The target is a SpoIIAA-like protein from Gammaproteobacteria, and the binder is an 85-residue helical minibinder. Both structures and outcomes here are computed: a structure prediction model judges each change in binding by how good the interface looks to it, and nothing is tested in the lab.

Target sequence: MIKHQVTFREQGFFELTFIGEVTIDEVIRVYSSCFEHPDFRLGSSYLCDYRRGFPNVDLRDMETLASFAQKITQFATRKYRIAALAQNPLELEFFEIWRQFSVRIANEEFETFSDYEQAVKWLTQ

Starting design: SKELEGITAELINLDPKAQQKRLKEIVEKKSSDKKIQIEFLKSLIGVARDQLEDPPKSMTDKQSERLLDLWIFANMYKQILREAL

Modelled complex:
Amino acid sequence: MIKHQVTFREQGFFELTFIGEVTIDEVIRVYSSCFEHPDFRLGSSYLCDYRRGFPNVDLRDMETLASFAQKITQFATRKYRIAALAQNPLELEFFEIWRQFSVRIANEEFETFSDYEQAVKWLTQ
Amino acid sequence: SKELEGITAELINLDPKAQQKRLKEIVEKKSSDKKIQIEFLKSLIGVARDQLEDPPKSMTDKQSERLLDLWIFANMYKQILREAL
């Protein structure tokens, strides 16, 4: 079975690599696995790599993710940064919808990218 | 431990806001030392995680939701304390 991966990069962000179909429960589980990591900080930065993955989520799943995002971000004095990395145009449109939705409900900055190095530059500035 | 399991059992019956308030009360009464508070939270997080992965058969769906809420908040509270040191 293909597994999703979590790596903390020297530049100071978690790289979450999603492979294959990704459910909302899997997204939440992968994010949550970072909470006990010794490098986890309130306001951590994440690169979410979907170049080989595709979300299988609907509107109710988006509400679930929004509730989760609010719960995890509300205590940070600095905003979380989320870079969604994707190649597929439909995924890029999906993440843009999420970006517009998330701005009102979570203490995070969310941006979408098709280029890895650009995502990393944004996360580390 | 029986103490941590008892605390978990109490907290999963509370609405999320009451749960957060009650956990803070328990942690603050345990010690005023942030390092001790952090270790206590780490232990509680472990109990909650184990129950999320292997839920007791008697646990209701609502209690399972409150257990996830507890695990999330306990992790965030622990991190708030760590960063205050």

The starting design lays its helix 4 across two target helices and the loop after the first. Trp71, Ile72, Phe73, Asn75, Met76 and Ile80 of the binder pack among target residues such as Phe35, Phe68 and Phe75. Further along, Gln79 and Glu83 hydrogen-bond to the backbone of the target's loop, at Phe40 and Leu42. From helix 3, Ile45 and Arg49 meet the target's Glu36, and Arg49 forms a salt bridge with it. One oddity is the binder's Arg82, which sits near the target's Arg41, like charge beside like.

Each variant is compared with the parent sequence, the best design so far. A variant predicted to bind better becomes the new parent; otherwise the parent stays.

## M76F with A84S

Problem. Met76 sits mid-helix 4 amid the target's Phe35, Phe40, Ile72 and Phe75; Ala84, near the helix's end, has no steady contact. Is the M76F, A84S variant worth pursuing for binding?

Solution. Yes, it is predicted to bind better, and it becomes the parent sequence. Phe76 keeps all of Met76's contacts and adds Leu42, probably because a large aromatic ring suits this greasy, ring-rich patch. Ser84 still touches nothing steadily, though the two mutations are not separated.

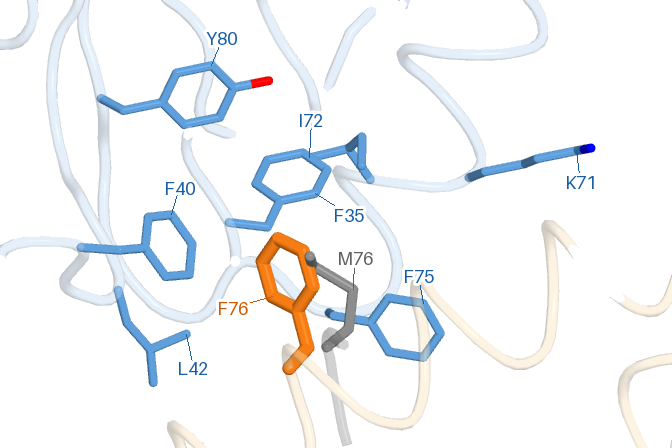
M76F beside the target's Phe35, Phe40, Leu42, Ile72 and Phe75, with the old side chain gray, the new one orange and target residues blue. The close-ups each come from a single predicted structure, whose polar contacts are dashed; the text counts only contacts that most of the models share.

## Q20L, I72L, F73A and N75H

Problem. In the parent, Gln20 on helix 2 and Phe73 on helix 4 pack on the target's Phe75, Ile72 packs on Phe68, Ile72 and Phe75, and Asn75 packs on Phe35. Is this binder a worse binder after Q20L, I72L, F73A and N75H than the parent is?

Solution. Yes, it is predicted to bind much worse, and the parent stays. The model finds no trustworthy placement, so the new contacts cannot be read. F73A removes an aromatic ring, which may contribute, but four mutations share the blame.

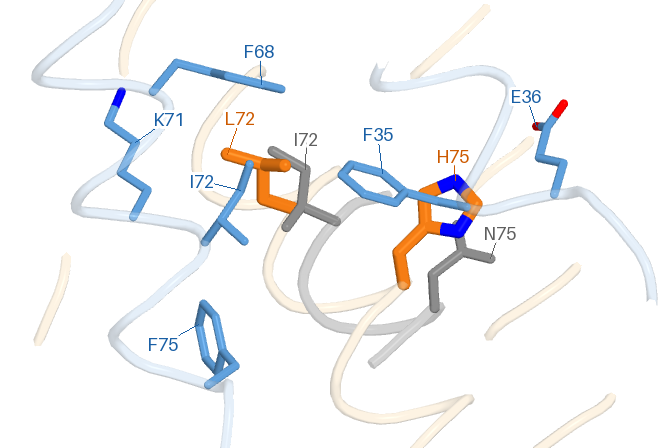
I72L and N75H near the target's Phe35, Phe68, Ile72 and Phe75.

## R49H with E83A

Problem. Arg49 on helix 3 holds the target's Glu36 by a salt bridge. Glu83 on helix 4 packs on Leu42, hydrogen-bonds to its backbone and pairs with the target's Arg78. We would like to know whether the R49H, E83A variant should be considered a downgrade from the parent.

Solution. Yes, a large downgrade, by prediction; the parent is kept. The binding pose is no longer confident. Alanine has no charge to offer Arg78, a likely part of the trouble, but R49H changes a second charged contact at the same time.

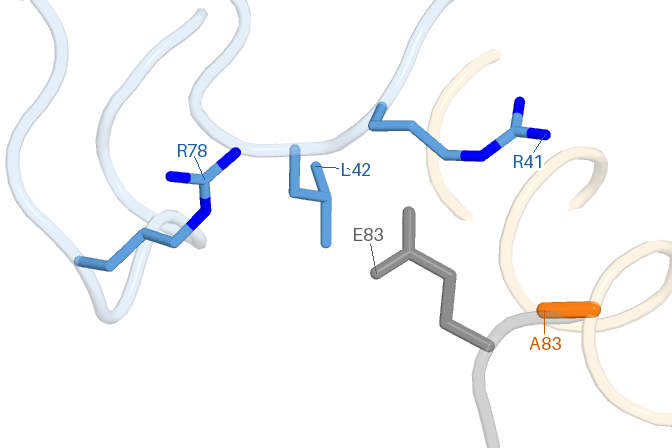
E83A near the target's Arg41, Leu42 and Arg78.

## F76R with Q79L

Problem. Phe76 now packs on five target residues: Phe35, Phe40, Leu42, Ile72 and Phe75. One turn on, Gln79 packs on Phe40, Arg41 and Leu42 and hydrogen-bonds to the backbone of Phe40. Is the F76R, Q79L variant worth pursuing for binding?

Solution. No, it is expected to bind much worse, so the parent carries on. No reliable pose emerges. The pair puts a charge into a greasy patch and takes a polar group from the loop; either could hurt, and this variant cannot say which matters more.

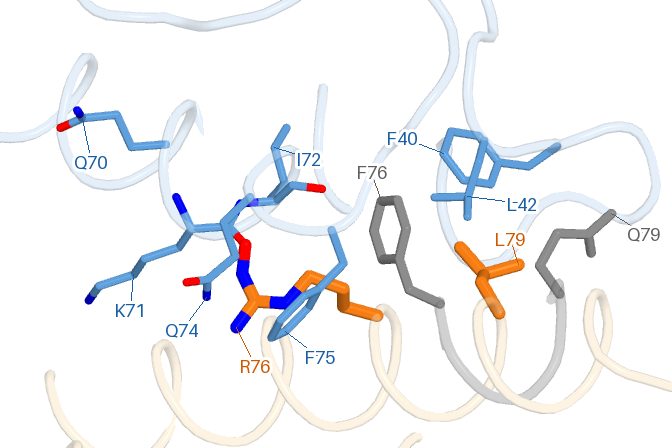
F76R and Q79L near the target's Phe40, Leu42, Ile72 and Phe75.

## I45M, F73W, Q79H and R82Y

Problem. Ile45 on helix 3 packs on the target's Glu36. On helix 4, Phe73 packs on Phe75, Gln79 grips the loop at Phe40 to Leu42, and Arg82 faces Arg41. Is this binder a worse binder after I45M, F73W, Q79H and R82Y than the parent is?

Solution. Yes, the computed binding is much worse, and the parent is unchanged. The model cannot settle on a pose. Histidine differs from glutamine in size and shape, so the loop contact may suffer, but nothing here isolates one mutation from the other three.

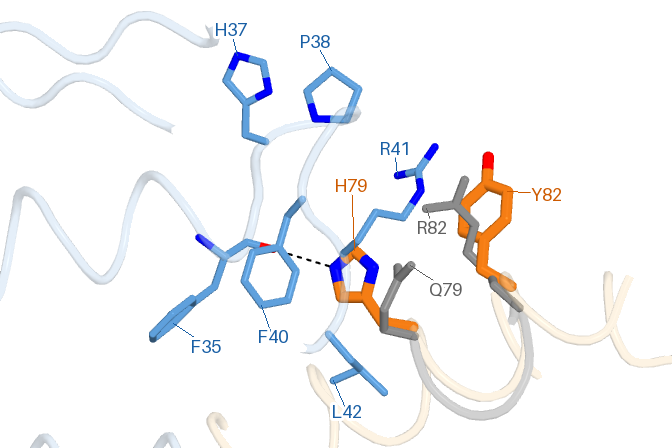
Q79H and R82Y beside the target's loop residues Pro38, Phe40, Arg41 and Leu42.

## R49K with F73L

Problem. R49K keeps a positive charge opposite the target's Glu36, and F73L keeps a greasy side chain against Phe75. We would like to know whether this variant should be considered a downgrade from the parent.

Solution. Yes, a large one as modelled, and the parent remains. Both new side chains keep their predecessors' contacts, and the binder's Asp69 even gains packing on Lys71. Ile45 loses Glu36, yet that seems too little to explain so big a drop. Leucine's missing ring may matter.

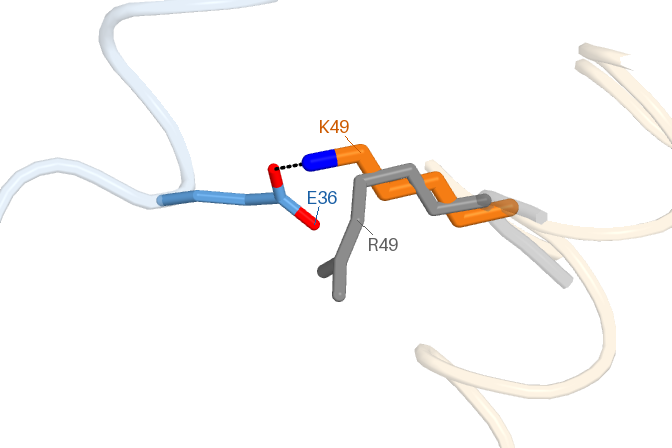
R49K facing the target's Glu36.

## F73R

Problem. Phe73 on helix 4 packs on the target's Phe75. Is the F73R variant worth pursuing for binding?

Solution. No, it is predicted to bind worse, and the parent stays. Arg73 still packs on Phe75, but the binder's Gln20 loses its own contact there. A likely reason is that a charged chain is a poorer partner for Phe75 than an aromatic ring.

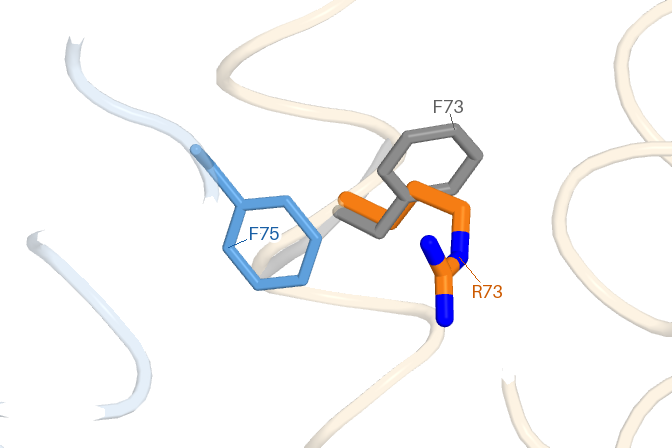
F73R against the target's Phe75.

## R82D

Problem. Arg82, late in helix 4, lies close to the target's Arg41, an apparent clash of like charges. D82 would bring the opposite charge. Is this binder a worse binder after R82D than the parent is?

Solution. Yes, it is predicted to bind worse, so the parent is retained. Asp82 makes no steady contact with Arg41. Elsewhere, Gln20 and Ile72 lose Phe75, and Gln79 loses Arg41. The contacts do not say why one mutation reaches so far; they do show that opposite charges on paper need not meet.

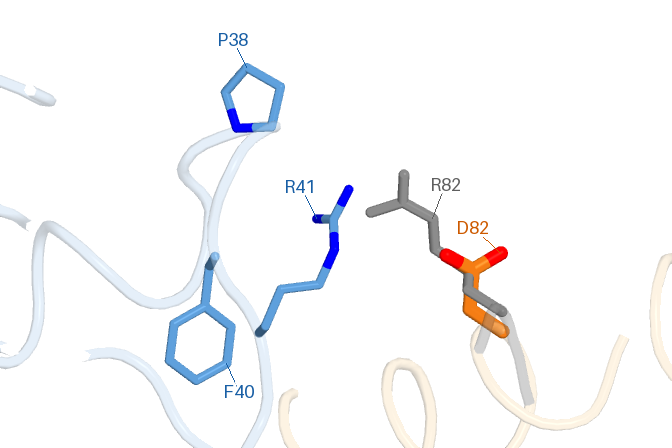
R82D near the target's Pro38, Phe40 and Arg41.

## R49K

Problem. Here the lysine comes alone, again opposite the target's Glu36. We would like to know whether the R49K variant should be considered a downgrade from the parent.

Solution. Yes, a downgrade in the prediction, and the parent stands. Lys49 keeps both the packing and the salt bridge, but around it Ile45 stops packing on Glu36 and Trp71 loses its hydrogen bond to it. Perhaps arginine's larger charged group better supports this cluster.

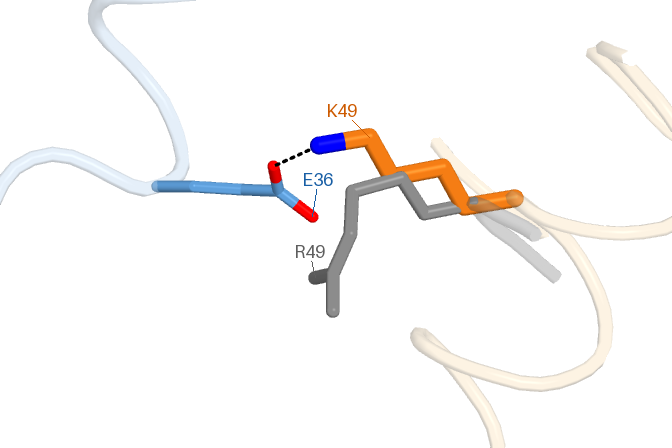
R49K, on its own, facing the target's Glu36.

## E83L

Problem. Glu83 packs on Leu42, hydrogen-bonds to its backbone and forms a salt bridge with the target's Arg78. Leucine could still offer grease. Is the E83L variant worth pursuing for binding?

Solution. No, the model expects much worse binding, and the parent is kept. The pose loses its confidence after this single mutation. Leucine can provide neither the hydrogen bond nor the salt bridge, which probably matters here.

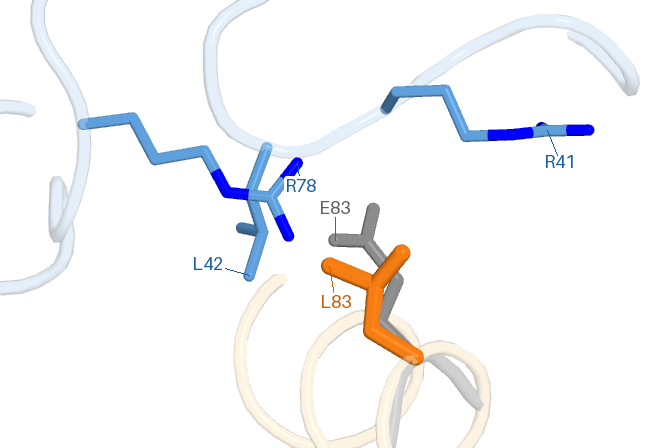
E83L laid onto the earlier design's pose, near the target's Arg41, Leu42 and Arg78.

## I72K, K78Q, I80F and E83M

Problem. All four sit on helix 4. Ile72 packs on the target's Phe68, Ile72 and Phe75, Lys78 only grazes Phe35, Ile80 packs on Leu42, and Glu83 holds Leu42 and Arg78. Is this binder a worse binder after these mutations than the parent is?

Solution. Yes, much worse by prediction, and the parent does not change. No dependable pose is found. I72K sets a charge among greasy residues and E83M removes one beside Arg78; both look unhelpful, but their shares are unknown.

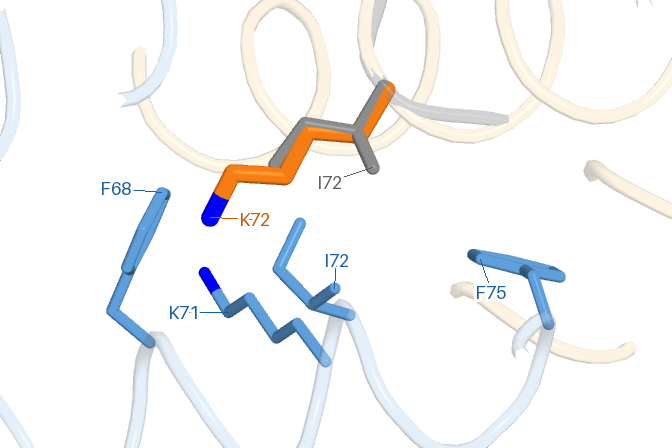
I72K laid onto the earlier design's pose, near the target's Phe68, Lys71, Ile72 and Phe75.

## E83R

Problem. This mutation reverses the charge at Glu83, which sits by the target's Leu42 and Arg78. Is it a downgrade from the parent?

Solution. Yes, a severe downgrade in the computed ranking; the parent stays. Again the pose is not confident. Arginine would face Arg78 with like charge, and Arg41 is also nearby, so repulsion is a reasonable inference.

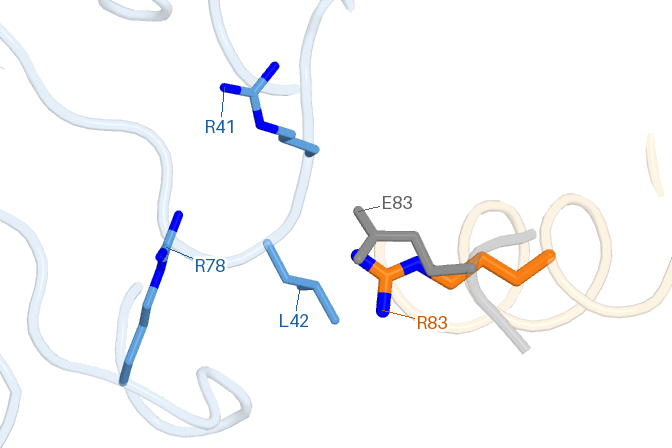
E83R near the target's Arg41, Leu42 and Arg78.

## Q79D with I80V

Problem. Gln79 hydrogen-bonds to the backbone of the target's Phe40, and its neighbor Ile80 packs on Leu42. Both mutations shorten the side chain. Is the Q79D, I80V variant worth pursuing for binding?

Solution. No, much worse binding is predicted, and the parent remains. Asp79 loses the hydrogen bond and the packing on Arg41, and Val80 loses Leu42. Arg82 gains a hydrogen bond to Phe40's backbone, but Phe76 lets go of Phe35, Phe40 and Ile72. Shorter chains may simply not reach.

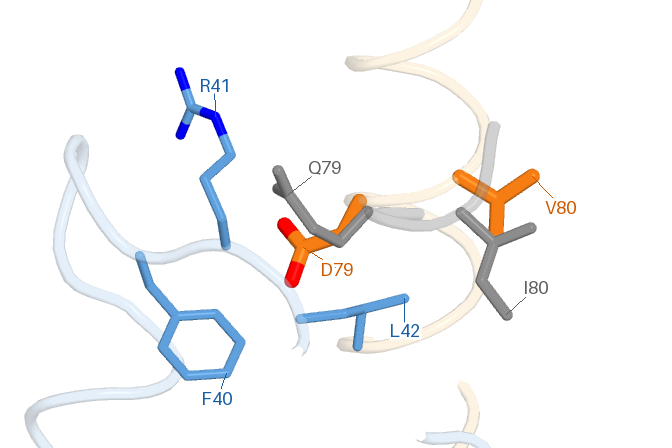
Q79D and I80V near the target's Phe40, Arg41 and Leu42.

## W71Y

Problem. Trp71, early in helix 4, packs on the target's Ser32, Phe35 and Glu36 and hydrogen-bonds to Glu36. Is this binder a worse binder after W71Y than the parent is?

Solution. No, it is predicted to bind better, and Tyr71 enters the parent sequence. Tyrosine keeps Ser32, Glu36 and the hydrogen bond, but gives up Phe35, while Phe76 loses Ile72. The contacts show only losses, so they do not explain the gain.

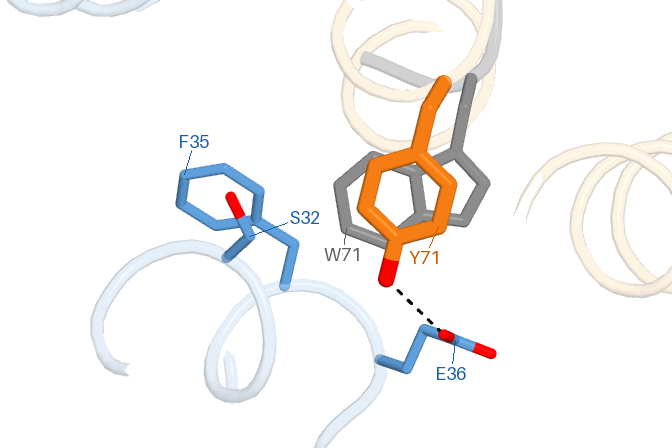
W71Y beside the target's Ser32, Phe35 and Glu36.

## K17E, A48V, L68F and I80S

Problem. Lys17 on helix 2 and Ala48 on helix 3 have no steady target contact. On helix 4, Leu68 only brushes Lys71, and Ile80 packs on Leu42. Should this variant be considered a downgrade from the parent?

Solution. No, an upgrade, according to the prediction, and all four mutations are carried forward. The binder's Phe68 now packs on the target's Ile28, Ser32 and Phe68, plausibly because its ring is larger and aromatic. Ser80 nearly loses Leu42, and positions 17 and 48 still touch nothing steadily. The gain belongs to the set.

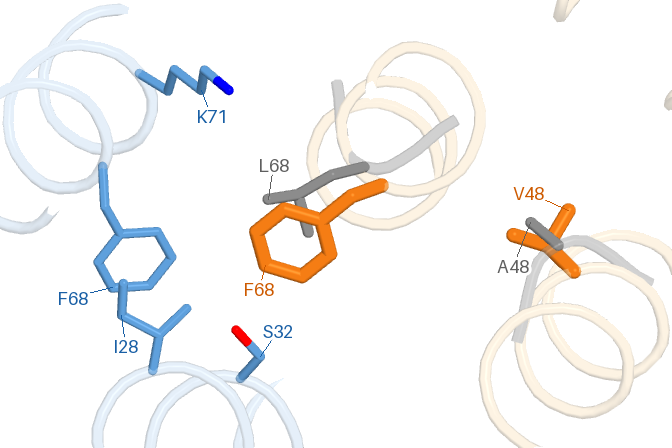
L68F and A48V near the target's Ile28, Ser32, Phe68 and Lys71.

## I72N with N75M

Problem. In the new parent, the binder's Ile72 packs on the target's Phe68, and Asn75 packs on Phe35. This variant trades grease for polarity at one position and the reverse at the other. Is it worth pursuing for binding?

Solution. No, it is expected to bind much worse, and the parent is kept. The model offers no firm pose. Polar asparagine probably suits Phe68 poorly, though N75M may be equally to blame.

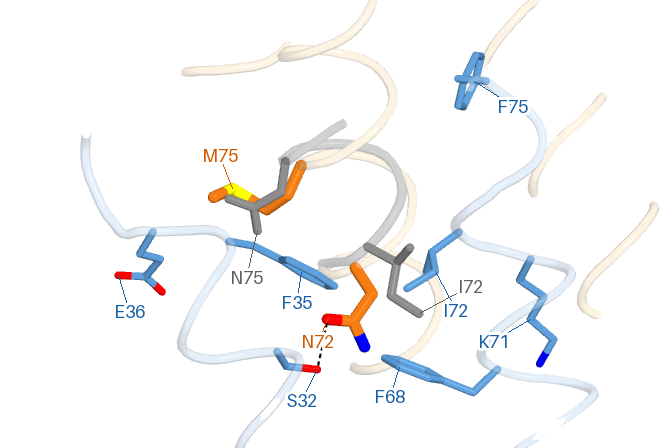
I72N and N75M near the target's Phe35, Phe68, Ile72 and Phe75.

## I72L

Problem. Leucine has the same size and greasy character as isoleucine, in a different shape. Is this binder a worse binder after I72L than the parent is?

Solution. No, it is predicted to bind about the same, so the parent stays. Leu72 keeps the target's Phe68 and adds Phe35 and Ile72, but the extra packing brings no clear benefit. Similar grease probably makes the two interchangeable.

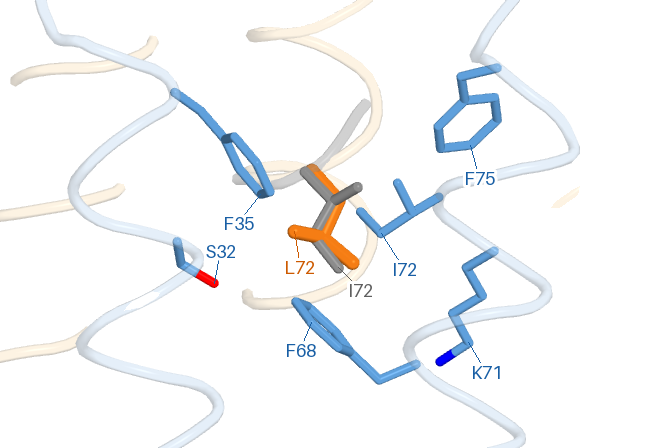
I72L near the target's Phe35, Phe68, Ile72 and Phe75.

## Y71I, F73I, N75S and F76M

Problem. Three aromatic or polar contacts and the central Phe76 change together on helix 4. Should this variant be considered a downgrade from the parent?

Solution. Yes, a large downgrade as computed, and the parent holds. Ile71 and Ser75 lose steady contact, Ile73 shifts from Phe75 to Lys71, and Met76 loses Leu42. Phe68 also drops Ser32 and the target's Phe68. Gln20 and Tyr77 gain contacts, but losing three aromatic rings probably outweighs them.

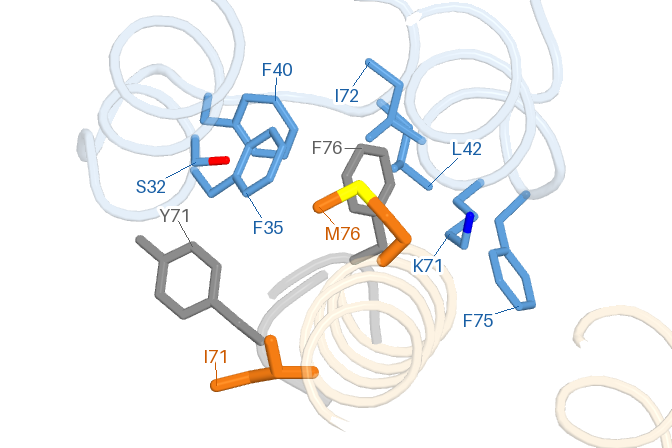
F76M and Y71I near the target's Ser32, Phe35, Phe40, Leu42 and Phe75.

## The design that remains

The best design overall is the last parent sequence, which carries K17E, A48V, L68F, W71Y, M76F, I80S and A84S. It is predicted to bind far better than the starting design, with a confident interface.

Final design: SKELEGITAELINLDPEAQQKRLKEIVEKKSSDKKIQIEFLKSLIGVVRDQLEDPPKSMTDKQSERLFDLYIFANFYKQSLRESL

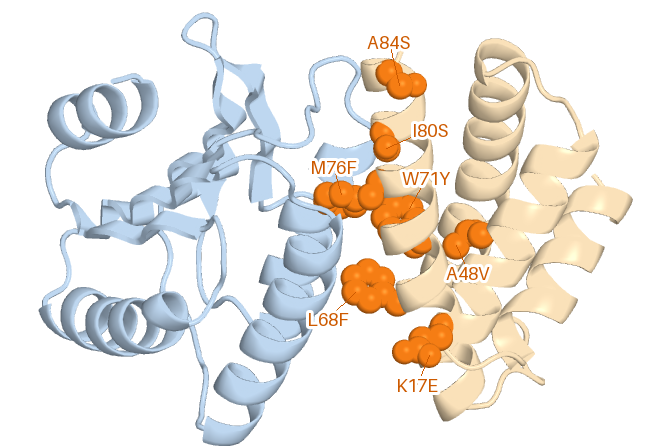
The whole final complex, with the target pale blue, the binder pale orange and the side chains that differ from the start shown as orange spheres.

## What this target wants from a binder

The predictions favor a helix that sets greasy and aromatic side chains against the target's Phe35, Phe68, Ile72 and Phe75, with polar groups ready for the loop at Phe40 to Leu42.

At binder position 76, a large aromatic ring looks best, and at 73 phenylalanine is favored: arginine alone is worse there, and the other replacements fail only in company. Position 72 accepts isoleucine or leucine, while lysine and asparagine appear only in failing sets. Phenylalanine at 68 and tyrosine at 71 are favored, the first as part of a group, the second on its own evidence.

Glu83 has the clearest case: leucine and arginine each spoil the prediction alone. Arg49 is preferred to lysine opposite Glu36. Gln79 is worth keeping, although its replacements were never tried singly. Arg82 also stays, despite its neighbor Arg41.

What to avoid, then, is charge in the greasy patch, loss of the negative charge near Arg78, and trust in a tidy charge swap or a longer contact list as proof of better binding.